Client: The target is a nitroreductase domain-containing protein from the Rhizobium/Agrobacterium group, and the binder is a nanobody. Numbering runs straight along each chain.
Target sequence: MLKSVVSAGALHPTKCVIIGQRHSPIAYNDTCDEFLSVRVRDIASIDAFLAICHSVLPEADGDWLALIVDIRDLSTVYSNCASLLWRDAGAIIQAMALVAESHNMAFCPLGILGQEIVSALLPNTHYYVPVGVAALGLEKR
Starting nanobody: QVQLVESGGGLVQAGGSLRLSCAASGSISSKTRRGWYRQAPGKQRELVAAIYADGTAIYADSVKGRFTLSRDNAKNTVYLQMNSLKPEDTAVYYCNVGYPPRYWGQGTQVTVSS

Structure prediction before any mutation:
């Protein structure tokens, strides 16, 4: 069910990363339809990300989904349309919400972008734009 | 409530080793992240290592290759093996359960002399 939610929204150039208590950070690879482990480059930024997520939604007990765009991939598709980045992120979040509802899973988009997860996972942060975060409740219902 | 008891700290010469333990009493999920933090004098508390339910551990760059974190879910205990200790590792070490960290131990002092 988590894979179904993530795959519904995981469109190139947007990548989905999952942060939670059960596994180290994982990313969805849409080419092979599998989750892959992601190396943590800055462990303090993981805690900063979690702190911000919990400040917004203090009672969340599930996983956090973070959406990240490599702007180098975006510019090969949308040569001068940076605003489409944000529209596409919104559409992806909505698709994930619909699939989560069909699986009776709690899904809550947050009003944050998730820069701390870019800092935690990626070596060259200026190529990457965080475009949204959502909570996914796997333990309720 | 959950209680956490750290042990294994002490004084050691640079290059030496220590093994820290953190035993939890009370009801905690075996699926919860366990972590070690440290706070040196004049510095903020920092995450040193965390271990997830699947046994995967993540480490601060300053300790990678020297520290190893493991967990024994049957005993509700996590262990931090600290090798090749440096004076910079001198700090009070705290364990925690979950995130946000809601349960802290009392801390155990690690002192690494030159």
């Amino acid at each position: 069910m988590l894979k179904s939610v993530v795959s519904a929204g995981a469109l190139h150039p947007t990548k989905c990363v999952i942060i939670g208590q059960r596994h180290s950070p994982i990313a969805y690879n849409d080419t092979c339809d599998e989750f892959l482990s992601v190396r943590v480059r800055d462990i303090a930024s993981i805690d900063a990300f979690l702190a911000i997520c919990h400040s917004v939604l203090p009672e969340a007990d599930g996983d956090w989904l973070a959406l990240i765009v490599d702007i180098r991939d975006l510019s090969t598709v949308y040569s001068n349309c940076a605003s489409l980045l944000w529209r596409d992120a919104g559409a992806i979040i909505q698709a994930m919400a619909l699939v989560a509802e069909s699986h009776n899973m709690a899904f809550c988009p947050l009003g944050i972008l998730g820069q701390e997860i870019v800092s935690a996972l990626l070596p060259n942060t200026h190529y990457y734009v965080p475009v949204g975060v959502a909570a996914l409740g796997l333990e309720k219902r | 409530q959950v209680q956490l008891v750290e042990s294994g700290g002490g004084l050691v010469q640079a290059g030496g080793s220590l093994r820290l333990s953190c035993a939890a009493s009370g009801s905690i999920s075996s699926k919860t992240r366990r972590g070690w933090y440290r706070q040196a004098p004049g510095k903020q508390r920092e995450l040193v290592a965390a271990i997830y339910a699947d046994g995967t551990a993540i480490y601060a760059d300053s300790v990678k290759g020297r520290f190893t974190l493991s967990r024994d879910n049957a005993k509700n205990t996590v262990y931090l093996q600290m090798n090749s200790l440096k004076p910079e590792d001198t700090a009070v070490y705290y364990c925690n359960v979950g995130y946000p960290p809601r349960y802290w131990g009392q801390g155990t002092q690690v002192t690494v002399s030159s």
How does this design sit on the target?

Consultant: Its modelled interface centers on the target's D47. The nanobody's R33, in CDR1, forms a salt bridge with D47, and framework Y37 hydrogen-bonds to it. In CDR3, Y99 bonds to D47's backbone and lies against L50, A51 and H54, with P100 also on H54. In CDR2, Y52 covers target residues Q21 to S24, D54 meets H23, T56 meets S24, and I58 rests on V40 and I43, near framework L47. All of this, structures and binding outcomes alike, comes from a prediction model scoring its own interfaces, not from measurement.

Client: Take R33Q+I58P+Y59D on this first template. R33 holds the salt bridge to the target's D47, I58 covers V40 and I43, and Y59, also in CDR2, just grazes I43. How would you describe the impact on binding?

Consultant: Negative, most likely, and strongly so. The model no longer places the binder with confidence, so the starting design remains the template. One likely factor is that glutamine is neutral and cannot replace arginine's salt bridge to D47, but the three substitutions are not separated.

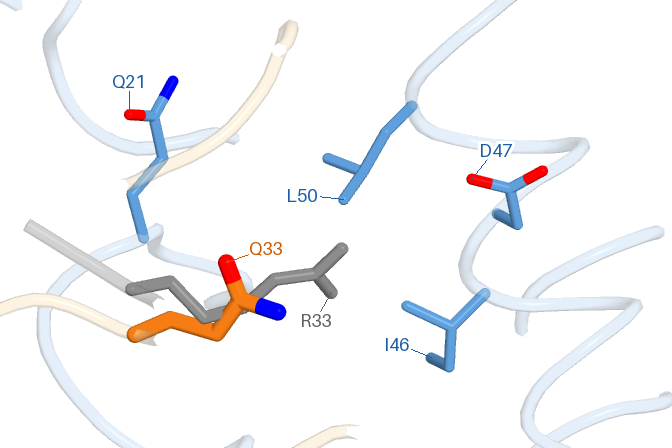
R33Q in close-up, with the old side chain gray, the new one orange and the target's Q21, I46, D47 and L50 blue. These views use one predicted model apiece and draw its polar contacts as dashes; a bond that most other predictions lack is treated as absent in the text.

Client: Next, S30I alone. S30 is in CDR1 and has no steady contact with the target. Predict the consequence for target engagement.

Consultant: Probably stronger engagement, by a plain margin, so S30I joins the template. I30 does not touch the target either. The one gain is elsewhere: the binder's A53, in CDR2, now rests on the target's R22. The contacts don't really explain the improvement.

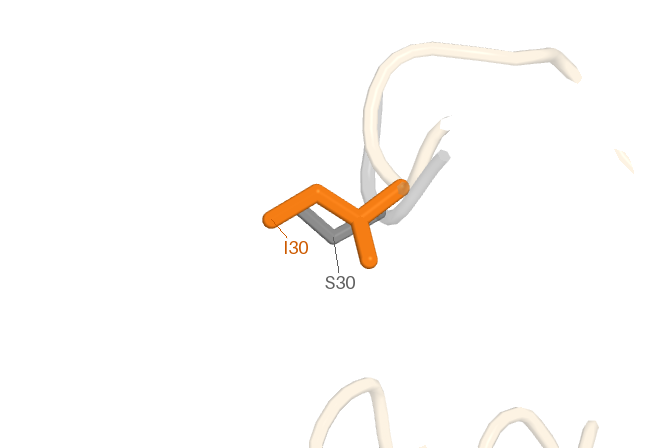
S30I in close-up, with no target residue near enough to be drawn.

Client: On that template, Y59F+P100A+P101G. Y59 grazes the target's I43, P100 sits against H54, and P101, its CDR3 neighbor, has no steady contact. Tighter or looser binding?

Consultant: Looser, by a plain margin in the prediction, so the template stays. F59 still only grazes I43, A100 now just brushes D47, and G101 touches nothing steadily. Y99 loses its hydrogen bonds to D47 and H54, while R33's backbone gains one to Q21. Glycine's flexibility may unsettle CDR3, though the trio doesn't isolate it.

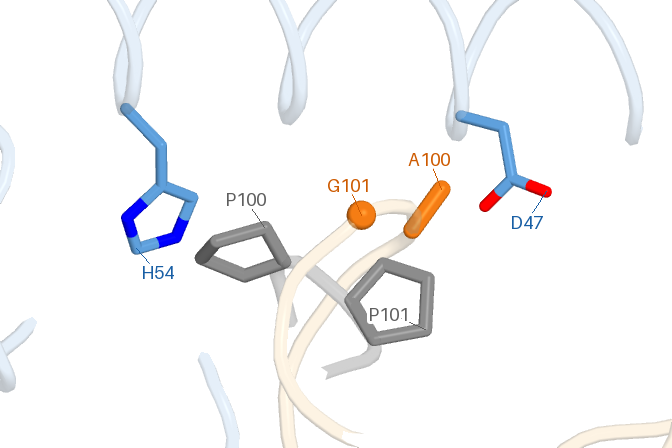
P100A and P101G in close-up, with the target's D47 and H54.

Client: Now T32L+A53G+D54S. T32, in CDR1, grazes the target's Q21. A53 lies on R22, and D54 packs against H23 and shares a backbone-to-backbone hydrogen bond with R22. How would you describe the impact on binding?

Consultant: Negative, most likely, to a plain degree, and the template is unchanged. L32 gains a fuller contact with Q21, but G53 and S54 make only glancing ones. Serine also removes a negative charge beside the target's positively charged R22, which may contribute. The candidate cannot say which substitution matters most.

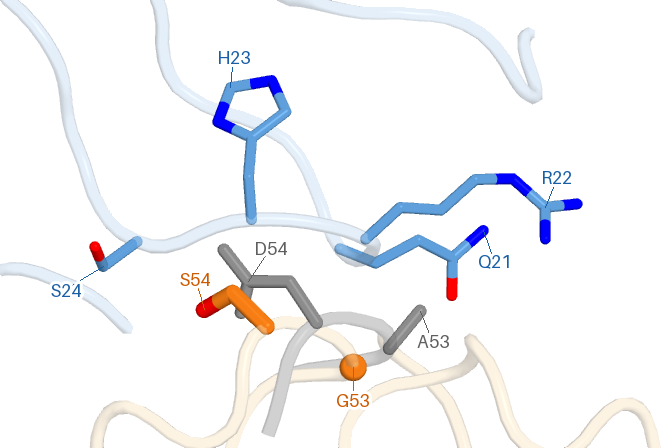
A53G and D54S in close-up, with the target's Q21, R22, H23 and S24.

Client: I58N by itself, then. I58 lies on the target's V40 and I43. Predict the consequence for target engagement.

Consultant: Probably much weaker engagement. The model finds no dependable placement, and I58 stays in the template. Asparagine is polar where V40 and I43 are greasy, so a poorer match is a plausible reason, though a tentative one.

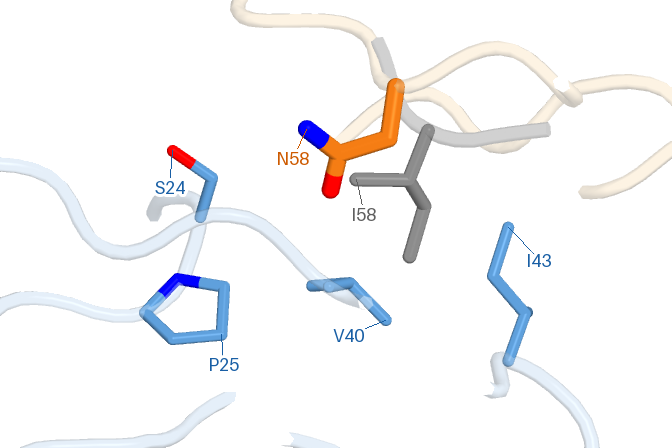
I58N in close-up, with the target's S24, P25, V40 and I43.

Client: What about I58N+Y59F+P100A on the same template? The old residues are I58 on V40 and I43, Y59 grazing I43, and P100 against H54. Tighter or looser binding?

Consultant: Tighter, by a plain margin in the prediction, and all three substitutions enter the template. N58 keeps contact with V40 and I43, F59 still grazes I43, and A100 has no steady contact. R33 reaches L50 and gains a backbone bond to Q21, while Y99 again loses its bonds to D47 and H54. So asparagine's polarity is not disqualifying in itself. Why it succeeds in this company and not alone, the contacts don't show.

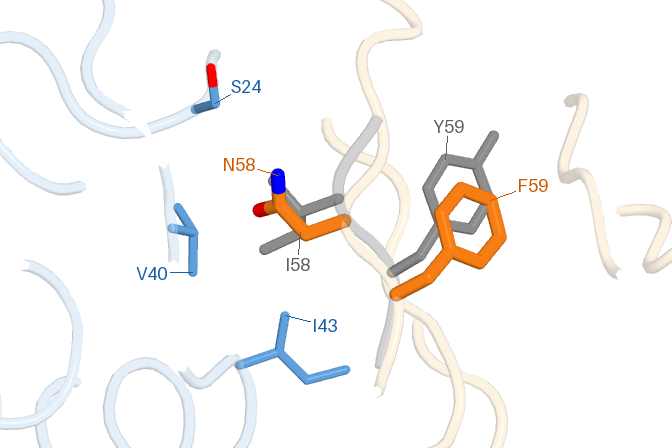
I58N and Y59F in close-up, with the target's S24, V40 and I43.

Client: From there, K31L+A53G+N58D. K31, in CDR1, grazes the target's Q21 and R22. A53 packs on R22 and shares a backbone-to-backbone bond with Q21, and N58 lies on V40 and I43. How would you describe the impact on binding?

Consultant: Positive, most likely, again by a plain margin, so all three are carried forward. L31 now packs on R22, G53 keeps the backbone bond to Q21, and D58 still covers V40 and I43. Y99 regains a hydrogen bond to D47, and A100 settles on H54. Replacing lysine removes a positive charge close to R22, which may help, but no single substitution can take the credit.

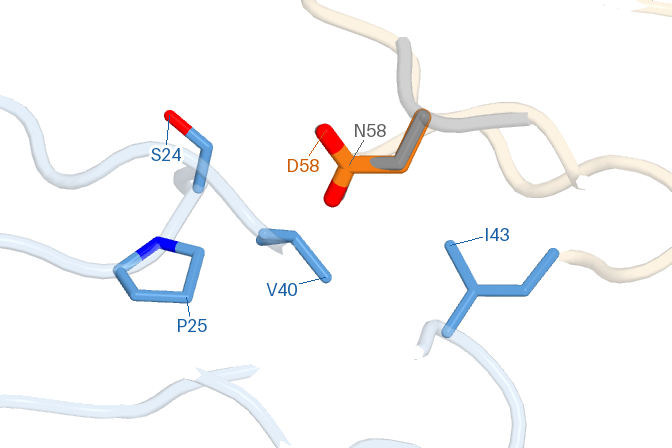
N58D in close-up, with the target's S24, P25, V40 and I43.

Client: On this newer template, T32A+Y52H+D58N. T32 grazes the target's Q21, Y52 packs on Q21, H23 and S24, and D58 lies on V40 and I43. Predict the consequence for target engagement.

Consultant: Probably much weaker engagement, with no trustworthy pose, so the template holds. N58 was part of the previous template, so it is not an obvious culprit. Histidine's smaller ring may fill Y52's place less well, but that is not isolated here.

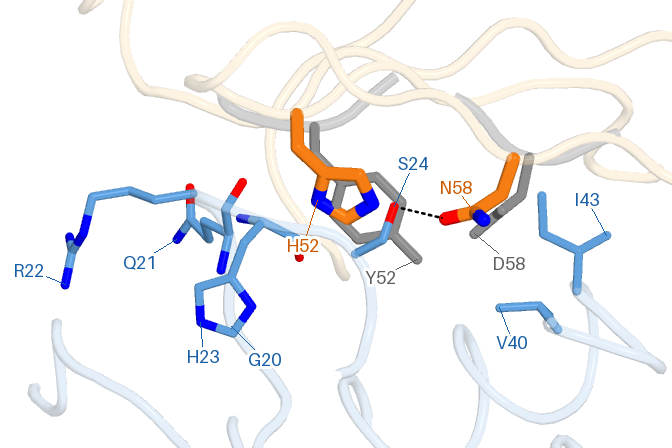
Y52H and D58N in close-up, with the target's G20, Q21, R22, H23, S24, V40 and I43.

Client: R33Y+G53A+Y99E? R33 bridges to the target's D47 and also meets Q21 and L50. G53 has its backbone bond to Q21, and Y99 bonds to D47 while packing on Q21, L50, A51 and H54. Tighter or looser binding?

Consultant: Looser, and by a wide margin in the prediction. The pose is lost and the template stays. Together the changes remove a positive charge facing D47 and add a negative one beside it, so repulsion is a reasonable inference. Their separate shares are unknown.

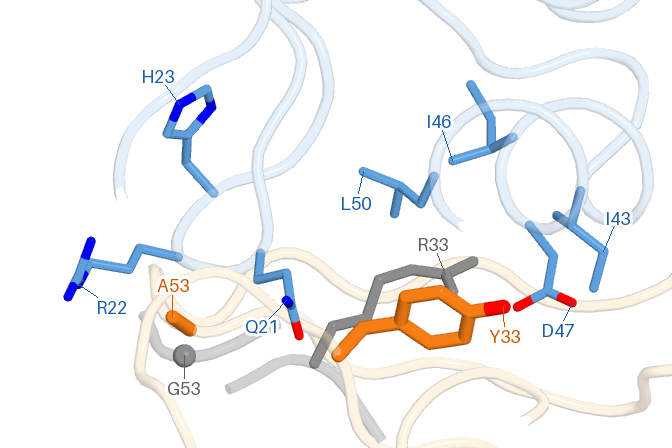
R33Y and G53A in close-up, laid onto the template's pose, with the target's Q21, R22, H23, I43, I46, D47 and L50.

Client: R33L alone, with the same R33 contacts at stake. How would you describe the impact on binding?

Consultant: Negative, most likely, and severe, so R33 stays. The modelled binder shifts on the target, and L33 makes no steady contact. Leucine carries no charge to pair with D47, which probably matters, and here nothing else was changed.

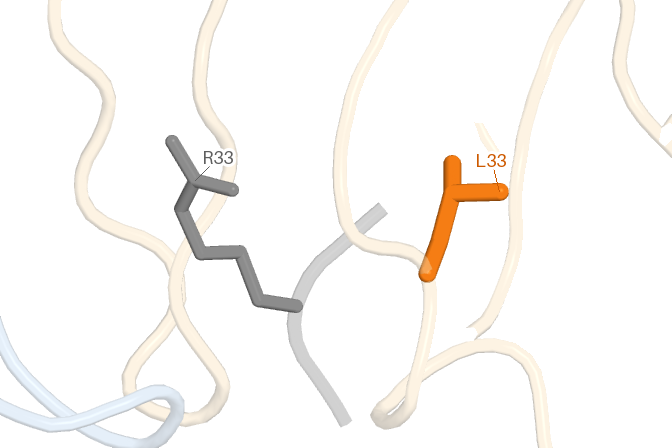
R33L in close-up, with the old binder laid onto the new pose and no target residue near enough to be drawn.

Client: Y52S alone. Y52 packs on the target's Q21, H23 and S24. Predict the consequence for target engagement.

Consultant: Probably much weaker engagement. The model cannot settle the complex, and Y52 remains in the template. Serine is small and has no aromatic ring, so it likely leaves much of that surface uncovered.

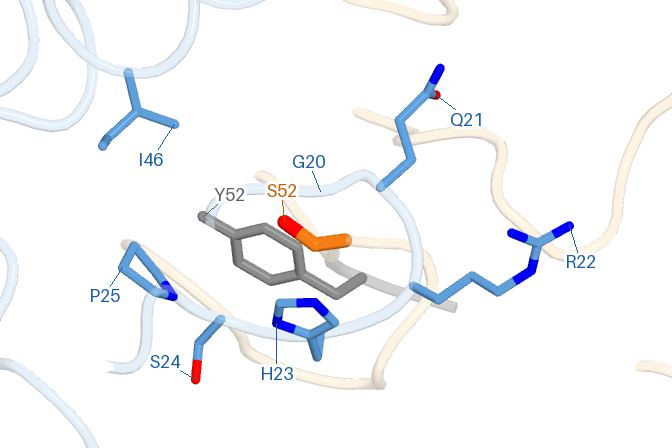
Y52S in close-up, laid onto the template's pose, with the target's G20, Q21, R22, H23, S24, P25 and I46.

Client: Then T32V+R33H+R102L. T32 grazes the target's Q21, while R33 and R102, the latter in CDR3, both form salt bridges with D47. Tighter or looser binding?

Consultant: Looser, by a large margin in the prediction, with no reliable pose and no change to the template. Leucine is uncharged and histidine is often neutral, so D47 probably loses much of its charge pairing. The candidate doesn't separate the two arginines.

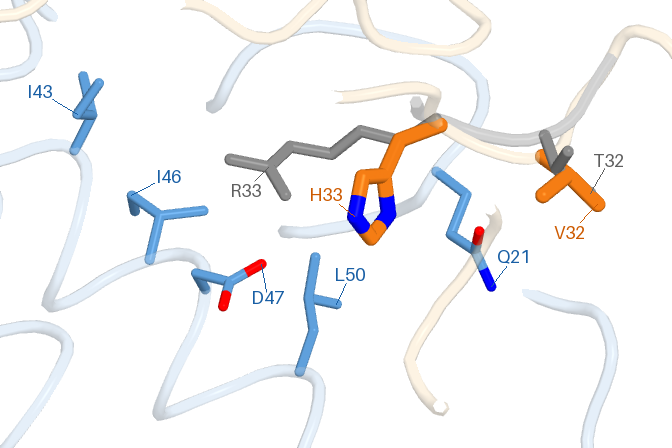
T32V and R33H in close-up, laid onto the template's pose, with the target's Q21, I43, I46, D47 and L50.

Client: L31W+T56S+F59I. L31 packs on the target's R22, T56 grazes H23 and S24, and F59 grazes I43. How would you describe the impact on binding?

Consultant: Negative, most likely, and strongly. Confidence in the pose disappears, and the template is kept. Two of the old contacts were slight, so they don't explain so large a drop, and no substitution can be singled out.

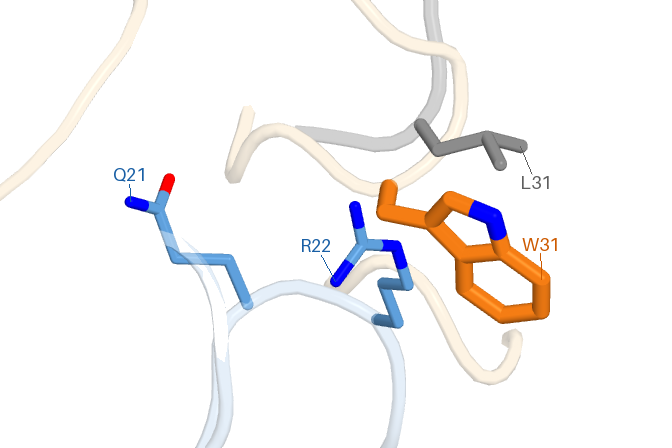
L31W in close-up, laid onto the template's pose, with the target's Q21 and R22.

Client: Y52R+D54E+R102I. Y52 packs on the target's Q21, H23 and S24. D54 meets R22 and H23, with a backbone-to-backbone bond to R22, and R102 bridges to D47. Predict the consequence for target engagement.

Consultant: Probably far weaker engagement, with no usable pose, so the template stands. Isoleucine cannot form R102's salt bridge, a likely contributor, but the three changes remain entangled.

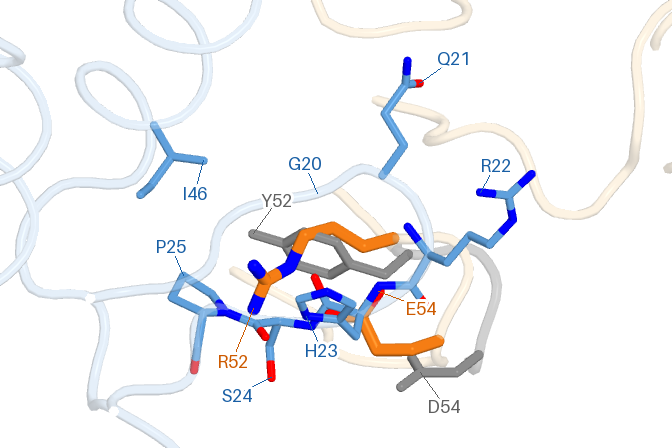
Y52R and D54E in close-up, laid onto the template's pose, with the target's G20, Q21, R22, H23, S24, P25 and I46.

Client: D58W alone, where D58 lies on the target's V40 and I43. Tighter or looser binding?

Consultant: Looser, very much so in the prediction, and D58 stays. The model gives no confident placement. Tryptophan is far bulkier than aspartate, so it may simply not fit.

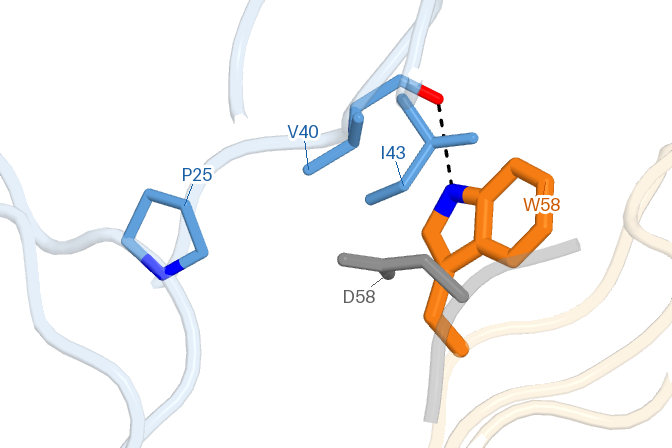
D58W in close-up, with the target's P25, V40 and I43.

Client: Which candidate leads overall, then?

Consultant: The one with K31L+A53G+N58D, which also carries S30I, Y59F and P100A. It is predicted to be far better than the starting design.
Final nanobody: QVQLVESGGGLVQAGGSLRLSCAASGSISILTRRGWYRQAPGKQRELVAAIYGDGTADFADSVKGRFTLSRDNAKNTVYLQMNSLKPEDTAVYYCNVGYAPRYWGQGTQVTVSS

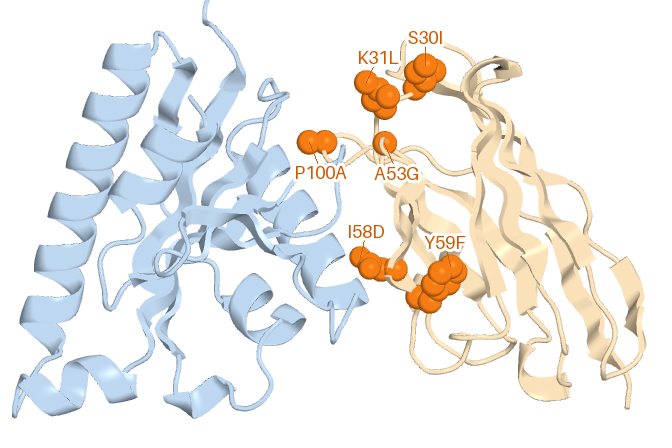
The whole final complex, with the target pale blue, the nanobody pale orange and the side chains that differ from the start as orange spheres.

Client: So what does this target want from a binder?

Consultant: Above all, the predictions favor a positive charge facing the target's D47. R33 is the clearest case, since leucine alone is enough to lose the pose, and glutamine, tyrosine and histidine all fail in company. R102 probably helps, but it was only changed alongside others.

Over Q21, H23 and S24 they favor a tyrosine at 52. Serine fails there alone, and histidine and arginine fail in combinations. Y99 and D54 look worth keeping too, on weaker evidence, because their replacements never came alone.

Position 58, against V40 and I43, depends on context. Isoleucine, asparagine and aspartate each appear in a leading design, yet asparagine fails when introduced alone into an earlier template, and tryptophan fails outright. Avoid large bulk there. Near R22, leucine at 31 and glycine at 53 belong to the best design, though their individual effects are unproven. I30 helps on its own without touching the target, a reminder that contacts don't explain everything.